User: The target is Cupin, from Nonomuraea: MESPKYSRSDAFVVRPDEKGVIYEYPNQSHALRISYMEVNGRRPGEPGKAFLEEDCTFAIYIIDGAGTIWIEGEEFKLGAQDVATVLAGKRWYVEGNLKYVTATTPAFYPEQSTMVDVNPG
The starting nanobody, numbered sequentially, is: QVQLVESGGALVQPGGSLRLSCAASGFTFSINDVRWYRQAPGKEREWVAGMFVSYDVTSYEDSVKGRFTISRDDARNTVYLQMNSLKPEDTAVYYCNVYSRRDYWGQGTQVTVSS

Predicted complex (target, then binder):
């Protein structure tokens, strides 16, 4: 049933590895999607890899922890209450021990996301 | 025009089994995340099981892990929930859900586990 409000119990749980978790909430709109993330290590976990969102721009709000986000060759430190934004078409990865919310526009969908190589060097 | 119809809900005894079905029209299950939810009287709706297509991940809520199995039949455009070792706590209306850039819901099917 469609609703403007979803509880934690509605969240679909994905464990991308032994240490991480993603909570994906139901979403009534193509315009925006919210997810909760816990990262303890590197996301993506594969060394030398980054994600690339071909269609979606997203922002993260750090709830707790410390880490780094890499965006197209630059590293930015992340701590509680920090915000980072990754525009569509930019390669990115995160690393550290982080709890954060992701807001994606348009609503995230798997077909637009790919995993690509970080440049050597 | 997406439509999801659940079926297979019934009254069963504790320890029994049921298979729920969810038939779709207006889209294709094979390329979309699919999930089962349930809602017991007086409780919040909760996610039960899901298949995440892009990562070929199947996931279960802890209380059903090992007892419930989500699957799909692409030829029939149908998703299933096989429920084994049913307990009174599994009594609920079960809802099918599909994510295709947003979430779509069925009307639900009643499962009652009672002696």
């Amino acid at each position: 049933m469609e609703s403007p409000k979803y509880s934690r119990s509605d969240a679909f749980v994905v464990r991308p590895d032994e240490k991480g978790v993603i909570y994906e909430y139901p979403n009534q709109s193509h315009a925006l999607r919210i997810s909760y993330m816990e990262v303890n290590g590197r996301r993506p976990g594969e060394p030398g890899k980054a994600f690339l969102e071909e269609d979606c721009t997203f922002a993260i709000y750090i709830i707790d922890g410390a880490g780094t986000i890499w965006i197209e060759g630059e590293e930015f430190k992340l701590g509680a209450q920090d915000v980072a934004t990754v525009l569509a078409g930019k390669r990115w990865y995160v690393e550290g021990n982080l709890k954060y919310v992701t807001a994606t526009t348009p609503a995230f969908y798997p077909e637009q996301s790919t995993m690509v190589d970080v440049n050597p060097g | 025009q997406v439509q999801l119809v659940e079926s297979g809900g019934a009254l069963v005894q504790p320890g029994g089994s049921l298979r729920l079905s969810c038939a779709a029209s207006g889209f294709t299950f094979s390329i979309n995340d699919v999930r089962w939810y349930r809602q017991a009287p007086g409780k919040e709706r909760e996610w039960v099981a899901g298949m995440f297509v892009s990562y070929d991940v199947t996931s279960y809520e802890d209380s059903v892990k090992g007892r419930f199995t989500i699957s799909r039949d692409d030829a029939r455009n149908t998703v299933y929930l096989q429920m084994n070792s049913l307990k009174p706590e599994d009594t609920a209306v079960y809802y099918c859900n599909v994510y295709s850039r947003r979430d779509y819901w069925g009307q639900g099917t009643q499962v009652t586990v009672s002696s």

Advisor: Every structure and binding outcome discussed here is a computational prediction, not a measurement.

User: The binder's Arg35 (CDR1) and Gly50 (CDR2) lie against target Phe12, while its Arg102 (CDR3) salt-bridges to target Glu2. Tell me whether R35W/G50L/R102N improves affinity.

Advisor: No, predicted affinity drops sharply. No reliable pose emerges. Added bulk may crowd target Phe12, but the mutations can't be judged separately.

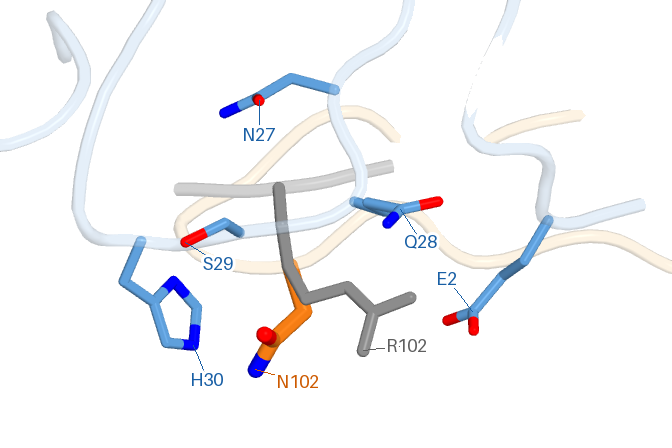
R102N, laid onto the earlier pose near target Glu2 and His30, with the old side chain gray, the new orange and target residues blue. Here and below, any dashes link polar atoms that lie close in one sampled model; the description keeps to bonds found in a majority of the models.

User: Does R35M/M51W/R102Q compromise recognition? It alters both arginines again, plus CDR2's Met51, which grazes target Phe12.

Advisor: No, predicted recognition is about the same, though the pose shifts. Binder Met35 still rests on target Phe12, while Trp51 and Gln102 find no lasting partners. New contacts with target Arg15 and Pro110 may offset those lost. The starting design remains the running best.

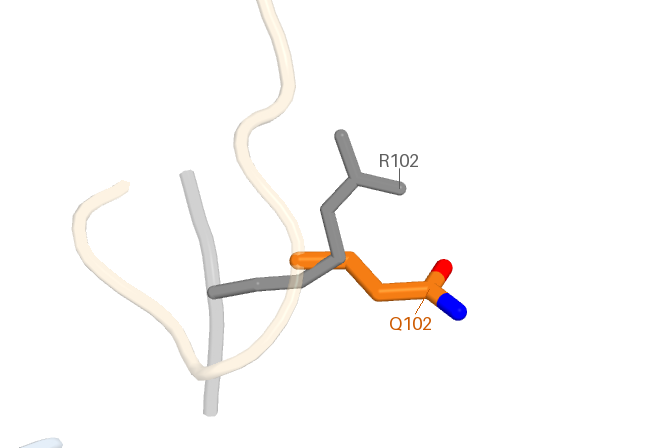
R102Q, with the old binder laid onto the new pose and no target residue close enough to draw.

User: CDR2's Ser54 touches target Pro110. In CDR3, Tyr99 meets target Arg33 and Phe108, and Arg101 meets His30 and Tyr109. Judge S54L/Y99L/R101N: does binding drop?

Advisor: No, predicted binding climbs, making this the running best. Binder Leu54 reaches target Phe51 and Ser113, Leu99 lies against Arg33 and Pro110, and Asn101 keeps the backbone hydrogen bond to His30. Binder Arg35 gains a salt bridge to target Glu24, while Arg102 loses its own. The leucines plausibly suit these ring-rich surfaces, though no single mutation can take the credit.

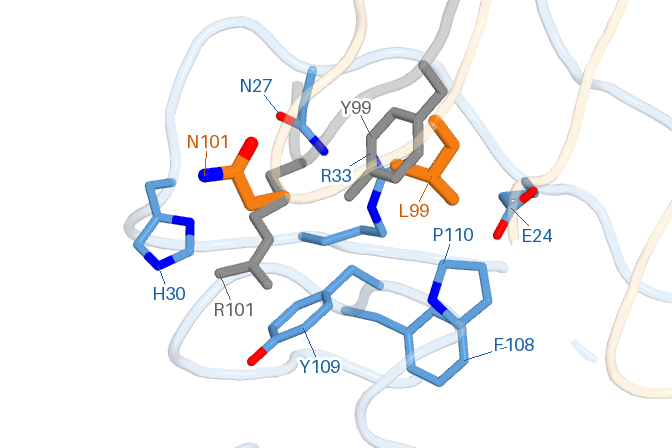
Y99L and R101N near target His30, Arg33 and Pro110.

User: That new Leu54 rests on target Phe51 and Ser113. Is L54V expected to increase affinity?

Advisor: No, a large decrease is expected. Binder Val54 keeps target Phe51 but trades Ser113 for Pro110. The shorter side chain probably fills this site less well.

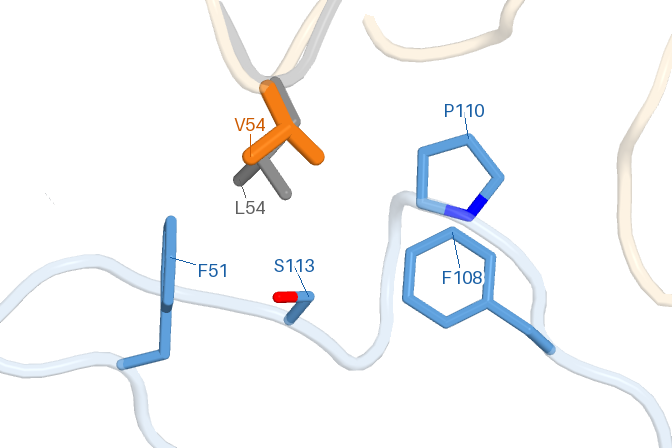
L54V near target Phe51, Pro110 and Ser113.

User: CDR1's Asn32 hydrogen-bonds to target Glu111. Does N32S do anything to binding at all?

Advisor: Not really, it's predicted to be neutral and isn't kept. Serine makes the same bond, so either small donor seems adequate.

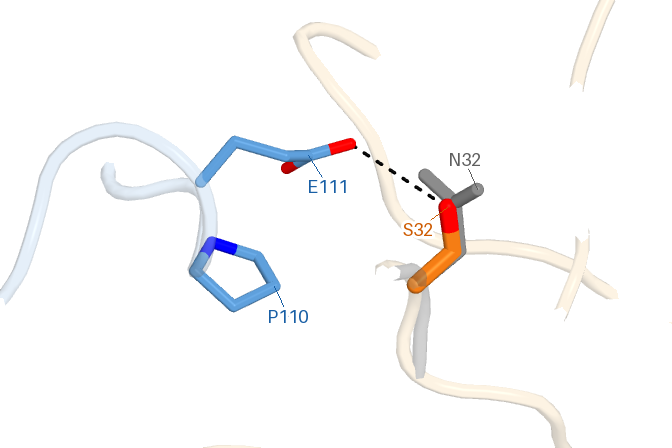
N32S beside target Pro110 and Glu111.

User: CDR2's Phe52 covers target Phe12 and Val14, Leu54 sits on target Phe51, and Leu99 on Arg33 and Pro110. Tell me whether F52S/L54N/L99F improves affinity.

Advisor: No, predicted affinity falls steeply, and the pose is uncertain. Losing Leu54 is a suspect, given the valine result, but nothing isolates it here.

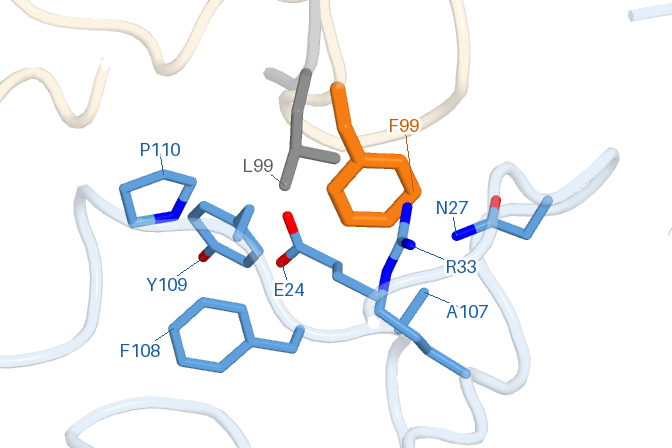
L99F, laid onto the earlier pose near target Arg33 and Pro110.

User: The binder's Asn32 bonds to target Glu111, Arg35 pairs with Glu24, and Gly50 skims Phe12. Does N32H/R35T/G50V compromise recognition?

Advisor: Yes, predicted recognition is badly compromised, with no dependable pose. Both mutants that enlarge binder Gly50 fare poorly, suggesting little room there, although both also replace Arg35.

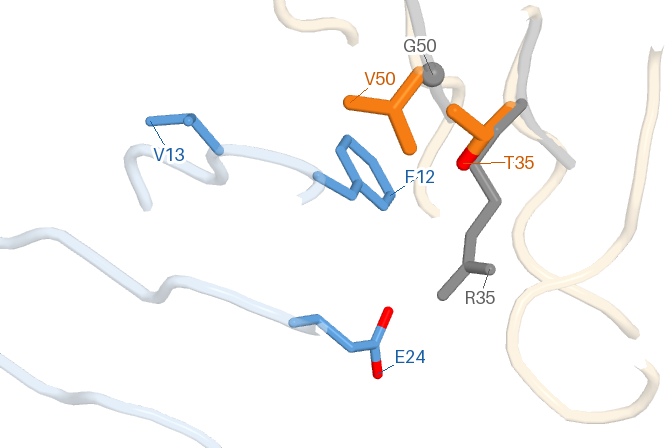
R35T and G50V, laid onto the earlier pose near target Phe12, Val13 and Glu24.

User: CDR2's Tyr55 nestles among target Pro16, Ile22, Arg43 and Phe51. Judge Y55V: does binding drop?

Advisor: Yes, predicted binding drops heavily, and the binder can't be placed with confidence. Valine is probably too small to span the patch that the aromatic ring covers.

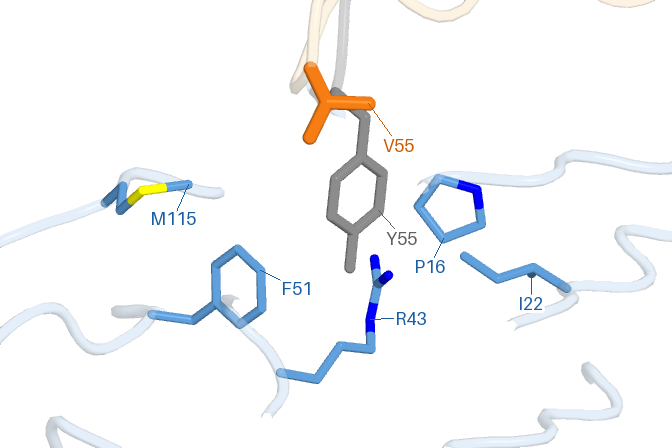
Y55V near target Pro16, Ile22, Arg43 and Phe51.

User: In CDR2, Phe52 lies on target Phe12 and Val14, Leu54 on Phe51 and Ser113, and Ser59 hydrogen-bonds to Val13's backbone. Is F52Y/L54V/S59E expected to increase affinity?

Advisor: No, little change is expected, so the running best stands. Binder Tyr52 extends to target Ile22 and Glu24, while Glu59 runs along Phe12 to Val14 and bonds to Arg15's backbone. These gains may compensate for Val54, which is costly alone and here touches only target Phe51.

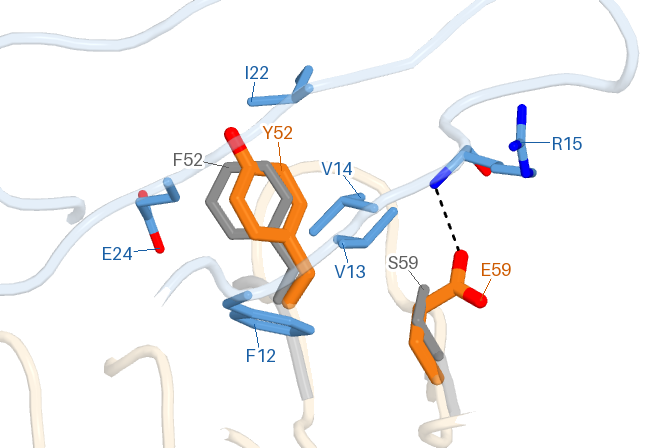
F52Y and S59E near target Phe12, Arg15, Ile22 and Glu24.

User: CDR1's Asp33 sits close to the like-charged target Glu24. Does D33W do anything to binding?

Advisor: Yes, it greatly weakens predicted binding, leaving no trustworthy pose. Any relief of charge repulsion may be outweighed by tryptophan's bulk.

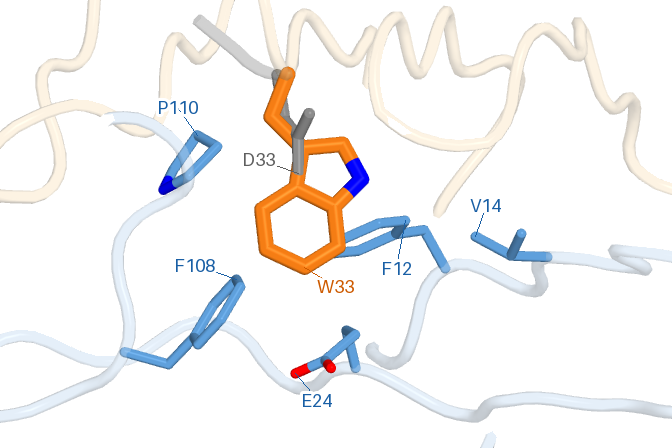
D33W near target Phe12, Glu24 and Pro110.

User: CDR1's Ile31 touches target Glu111, Tyr55 covers the patch around Ile22, and Asn101 bonds through the backbone to His30. Tell me whether I31L/Y55W/N101G improves affinity.

Advisor: No, predicted affinity is far lower, and the pose is unresolved. Tryptophan might not fit the tyrosine's site, or glycine might loosen CDR3, but these remain guesses.

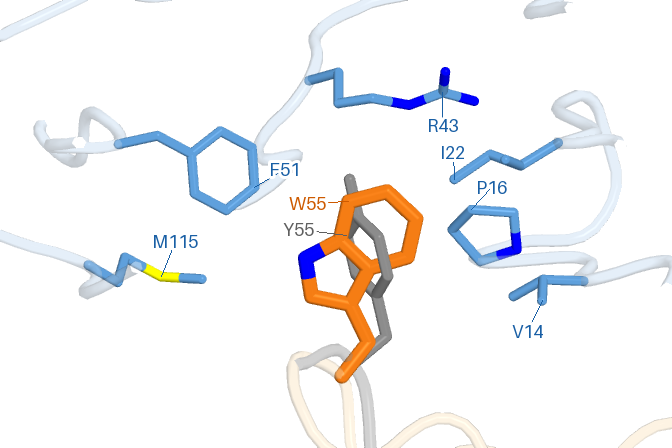
Y55W near target Pro16, Ile22, Arg43 and Phe51.

User: CDR3's Ser100 hydrogen-bonds to target Glu111, while Phe52 and Leu54 rest on target Phe12 and Phe51, respectively. Does F52Y/L54D/S100H compromise recognition?

Advisor: Yes, severely, according to the prediction, which finds no convincing pose. Binder Tyr52 is tolerated in an earlier mutant, so suspicion falls on putting a charge at hydrophobic position 54 or a ring at 100.

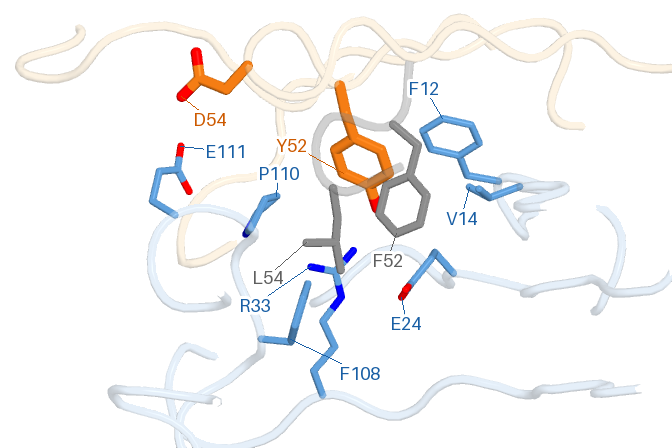
F52Y and L54D near target Phe12, Glu24, Phe108 and Pro110.

User: The binder's Arg35 pairs with target Glu24, Ser100 bonds to Glu111, and Asn101 to His30. Judge R35K/S100W/N101S: does binding drop?

Advisor: Yes, predicted binding plunges, and no pose is credible. Lysine preserves the charge, whereas tryptophan replaces a small hydroxyl with a large ring, making it a plausible but unproven culprit.

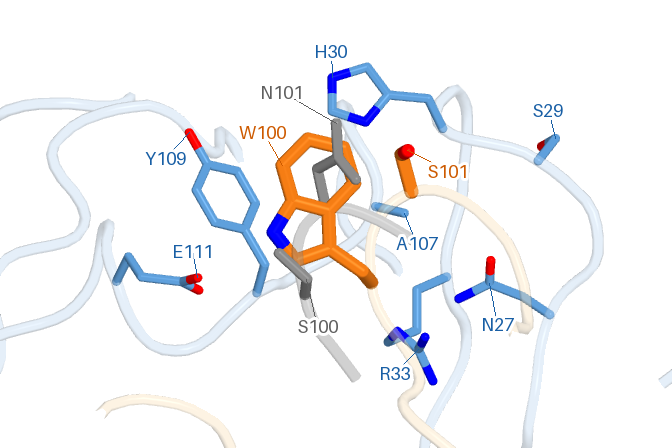
S100W and N101S, laid onto the earlier pose near target His30, Tyr109 and Glu111.

User: The binder's Ile31 contacts target Glu111, Phe52 covers Phe12 and Val14, and Arg102 now only brushes Asn27. Is I31L/F52R/R102K expected to increase affinity?

Advisor: No, a decrease is expected. Binder Arg52 forms a salt bridge with target Glu24 but gives up Phe12 and Val14. Leu31 has no stable partner, Lys102 makes only glancing contacts, and Tyr55 loses target Arg43. The new ion pair apparently can't repay the lost packing.

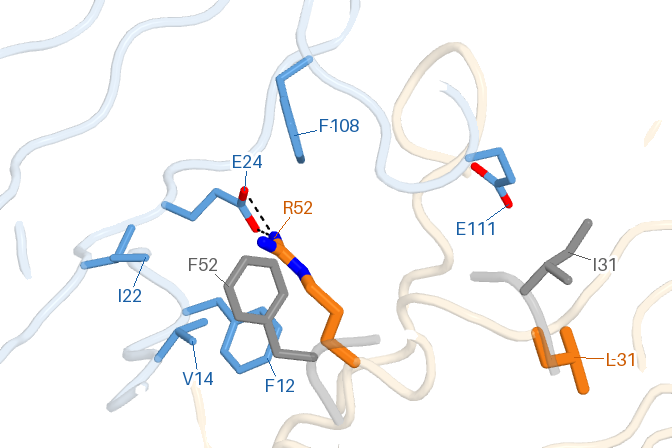
F52R and I31L near target Phe12, Glu24 and Glu111.

User: The binder's Arg35, Leu54 and Ser100 engage target Glu24, Phe51 and Glu111, respectively. Does R35K/L54N/S100I do anything to binding?

Advisor: Yes, it's predicted to weaken binding drastically, with the pose in doubt. Asparagine makes position 54 polar and isoleucine removes the hydroxyl at 100, and either could matter.

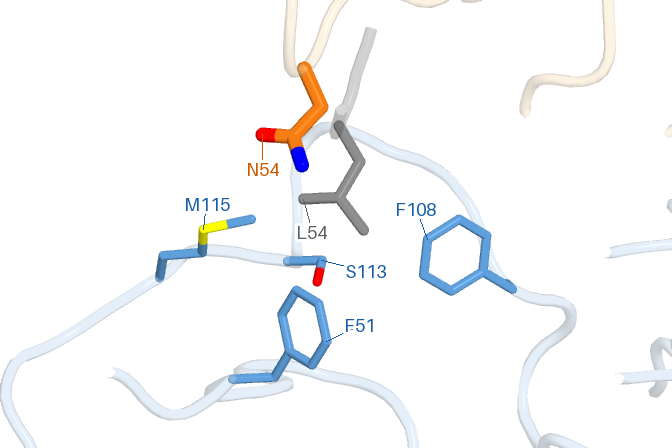
L54N, laid onto the earlier pose near target Phe51, Ser113 and Met115.

User: The binder's Ile31 and Asn32 both meet target Glu111. CDR3's Asp103 touches target Pro26, bonds to Asn27's backbone and salt-bridges to Arg33. Tell me whether I31G/N32S/D103E improves affinity.

Advisor: Yes, predicted affinity improves, and this becomes the running best. Binder Gly31 hardly reaches the target, Ser32 retains the Glu111 bond, and Glu103 adds packing on Asn27. The salt bridges to target Arg33 and Glu24 disappear, so the contacts don't readily explain the gain. Since N32S alone is neutral, the other two mutations probably contribute.

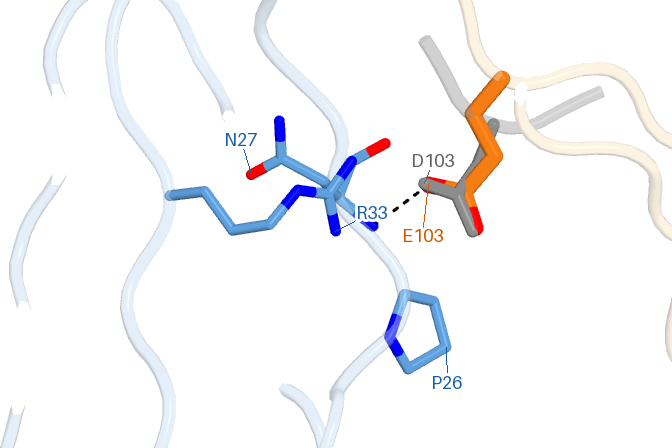
D103E near target Pro26, Asn27 and Arg33.

User: The binder's Phe52 now touches target Phe12, Val14 and Glu24. Does F52S compromise recognition?

Advisor: No, predicted recognition improves, so the mutation is kept. Binder Ser52 still contacts target Phe12 and Val14, Arg35 regains its salt bridge to Glu24, and Tyr55 trades Met115 for Val14. Removing the ring may let these neighbors settle. The earlier setback with F52S therefore probably reflects its companion mutations or the different background.

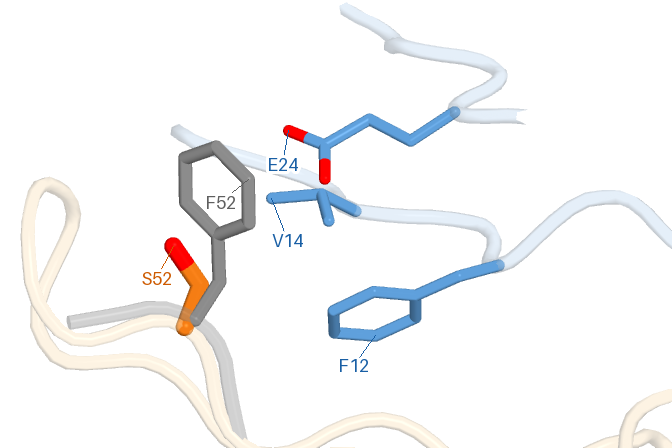
F52S near target Phe12, Val14 and Glu24.

User: Which design is best overall?

Advisor: The last, carrying I31G/N32S/F52S/S54L/Y99L/R101N/D103E. It has a confidently modelled interface and far better predicted binding than the start: QVQLVESGGALVQPGGSLRLSCAASGFTFSGSDVRWYRQAPGKEREWVAGMSVLYDVTSYEDSVKGRFTISRDDARNTVYLQMNSLKPEDTAVYYCNVLSNREYWGQGTQVTVSS

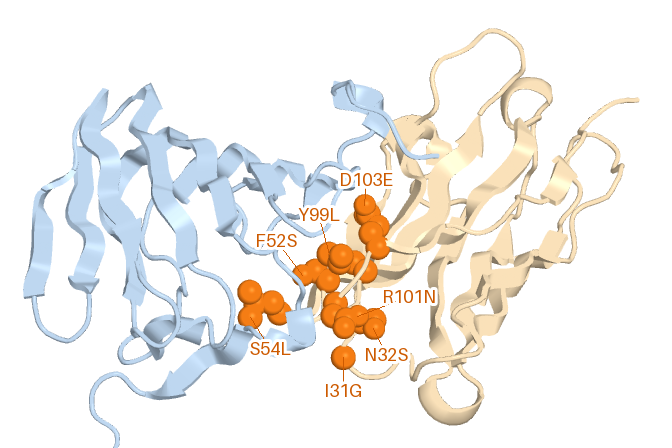
The final complex, with the target pale blue, the binder pale orange and side chains that differ from the start as orange spheres.

User: What does this target want from a binder?

Advisor: The predictions most clearly favor leucine at binder position 54 and tyrosine at 55, covering the largely hydrophobic surface around target Phe51, Ile22 and Met115. Serine is preferred to phenylalanine at 52 in the final setting. Small hydrogen-bond donors at 32 and 100 suit target Glu111, while Leu99 rests on Pro110 and Glu103 on Pro26. Binder Arg35 pairs with target Glu24, though that bridge seems dispensable. The framework's Tyr37, Glu44, Arg45 and Trp47 hold the target's stretch from Ser7 to Val13, but no mutant tests them.

The predictions argue against valine alone at binder position 54, valine at 55 and tryptophan at 33. Less certainly, since these come only in combinations, they disfavor polar residues at 54, arginine at 52 and larger side chains at 50 or 100.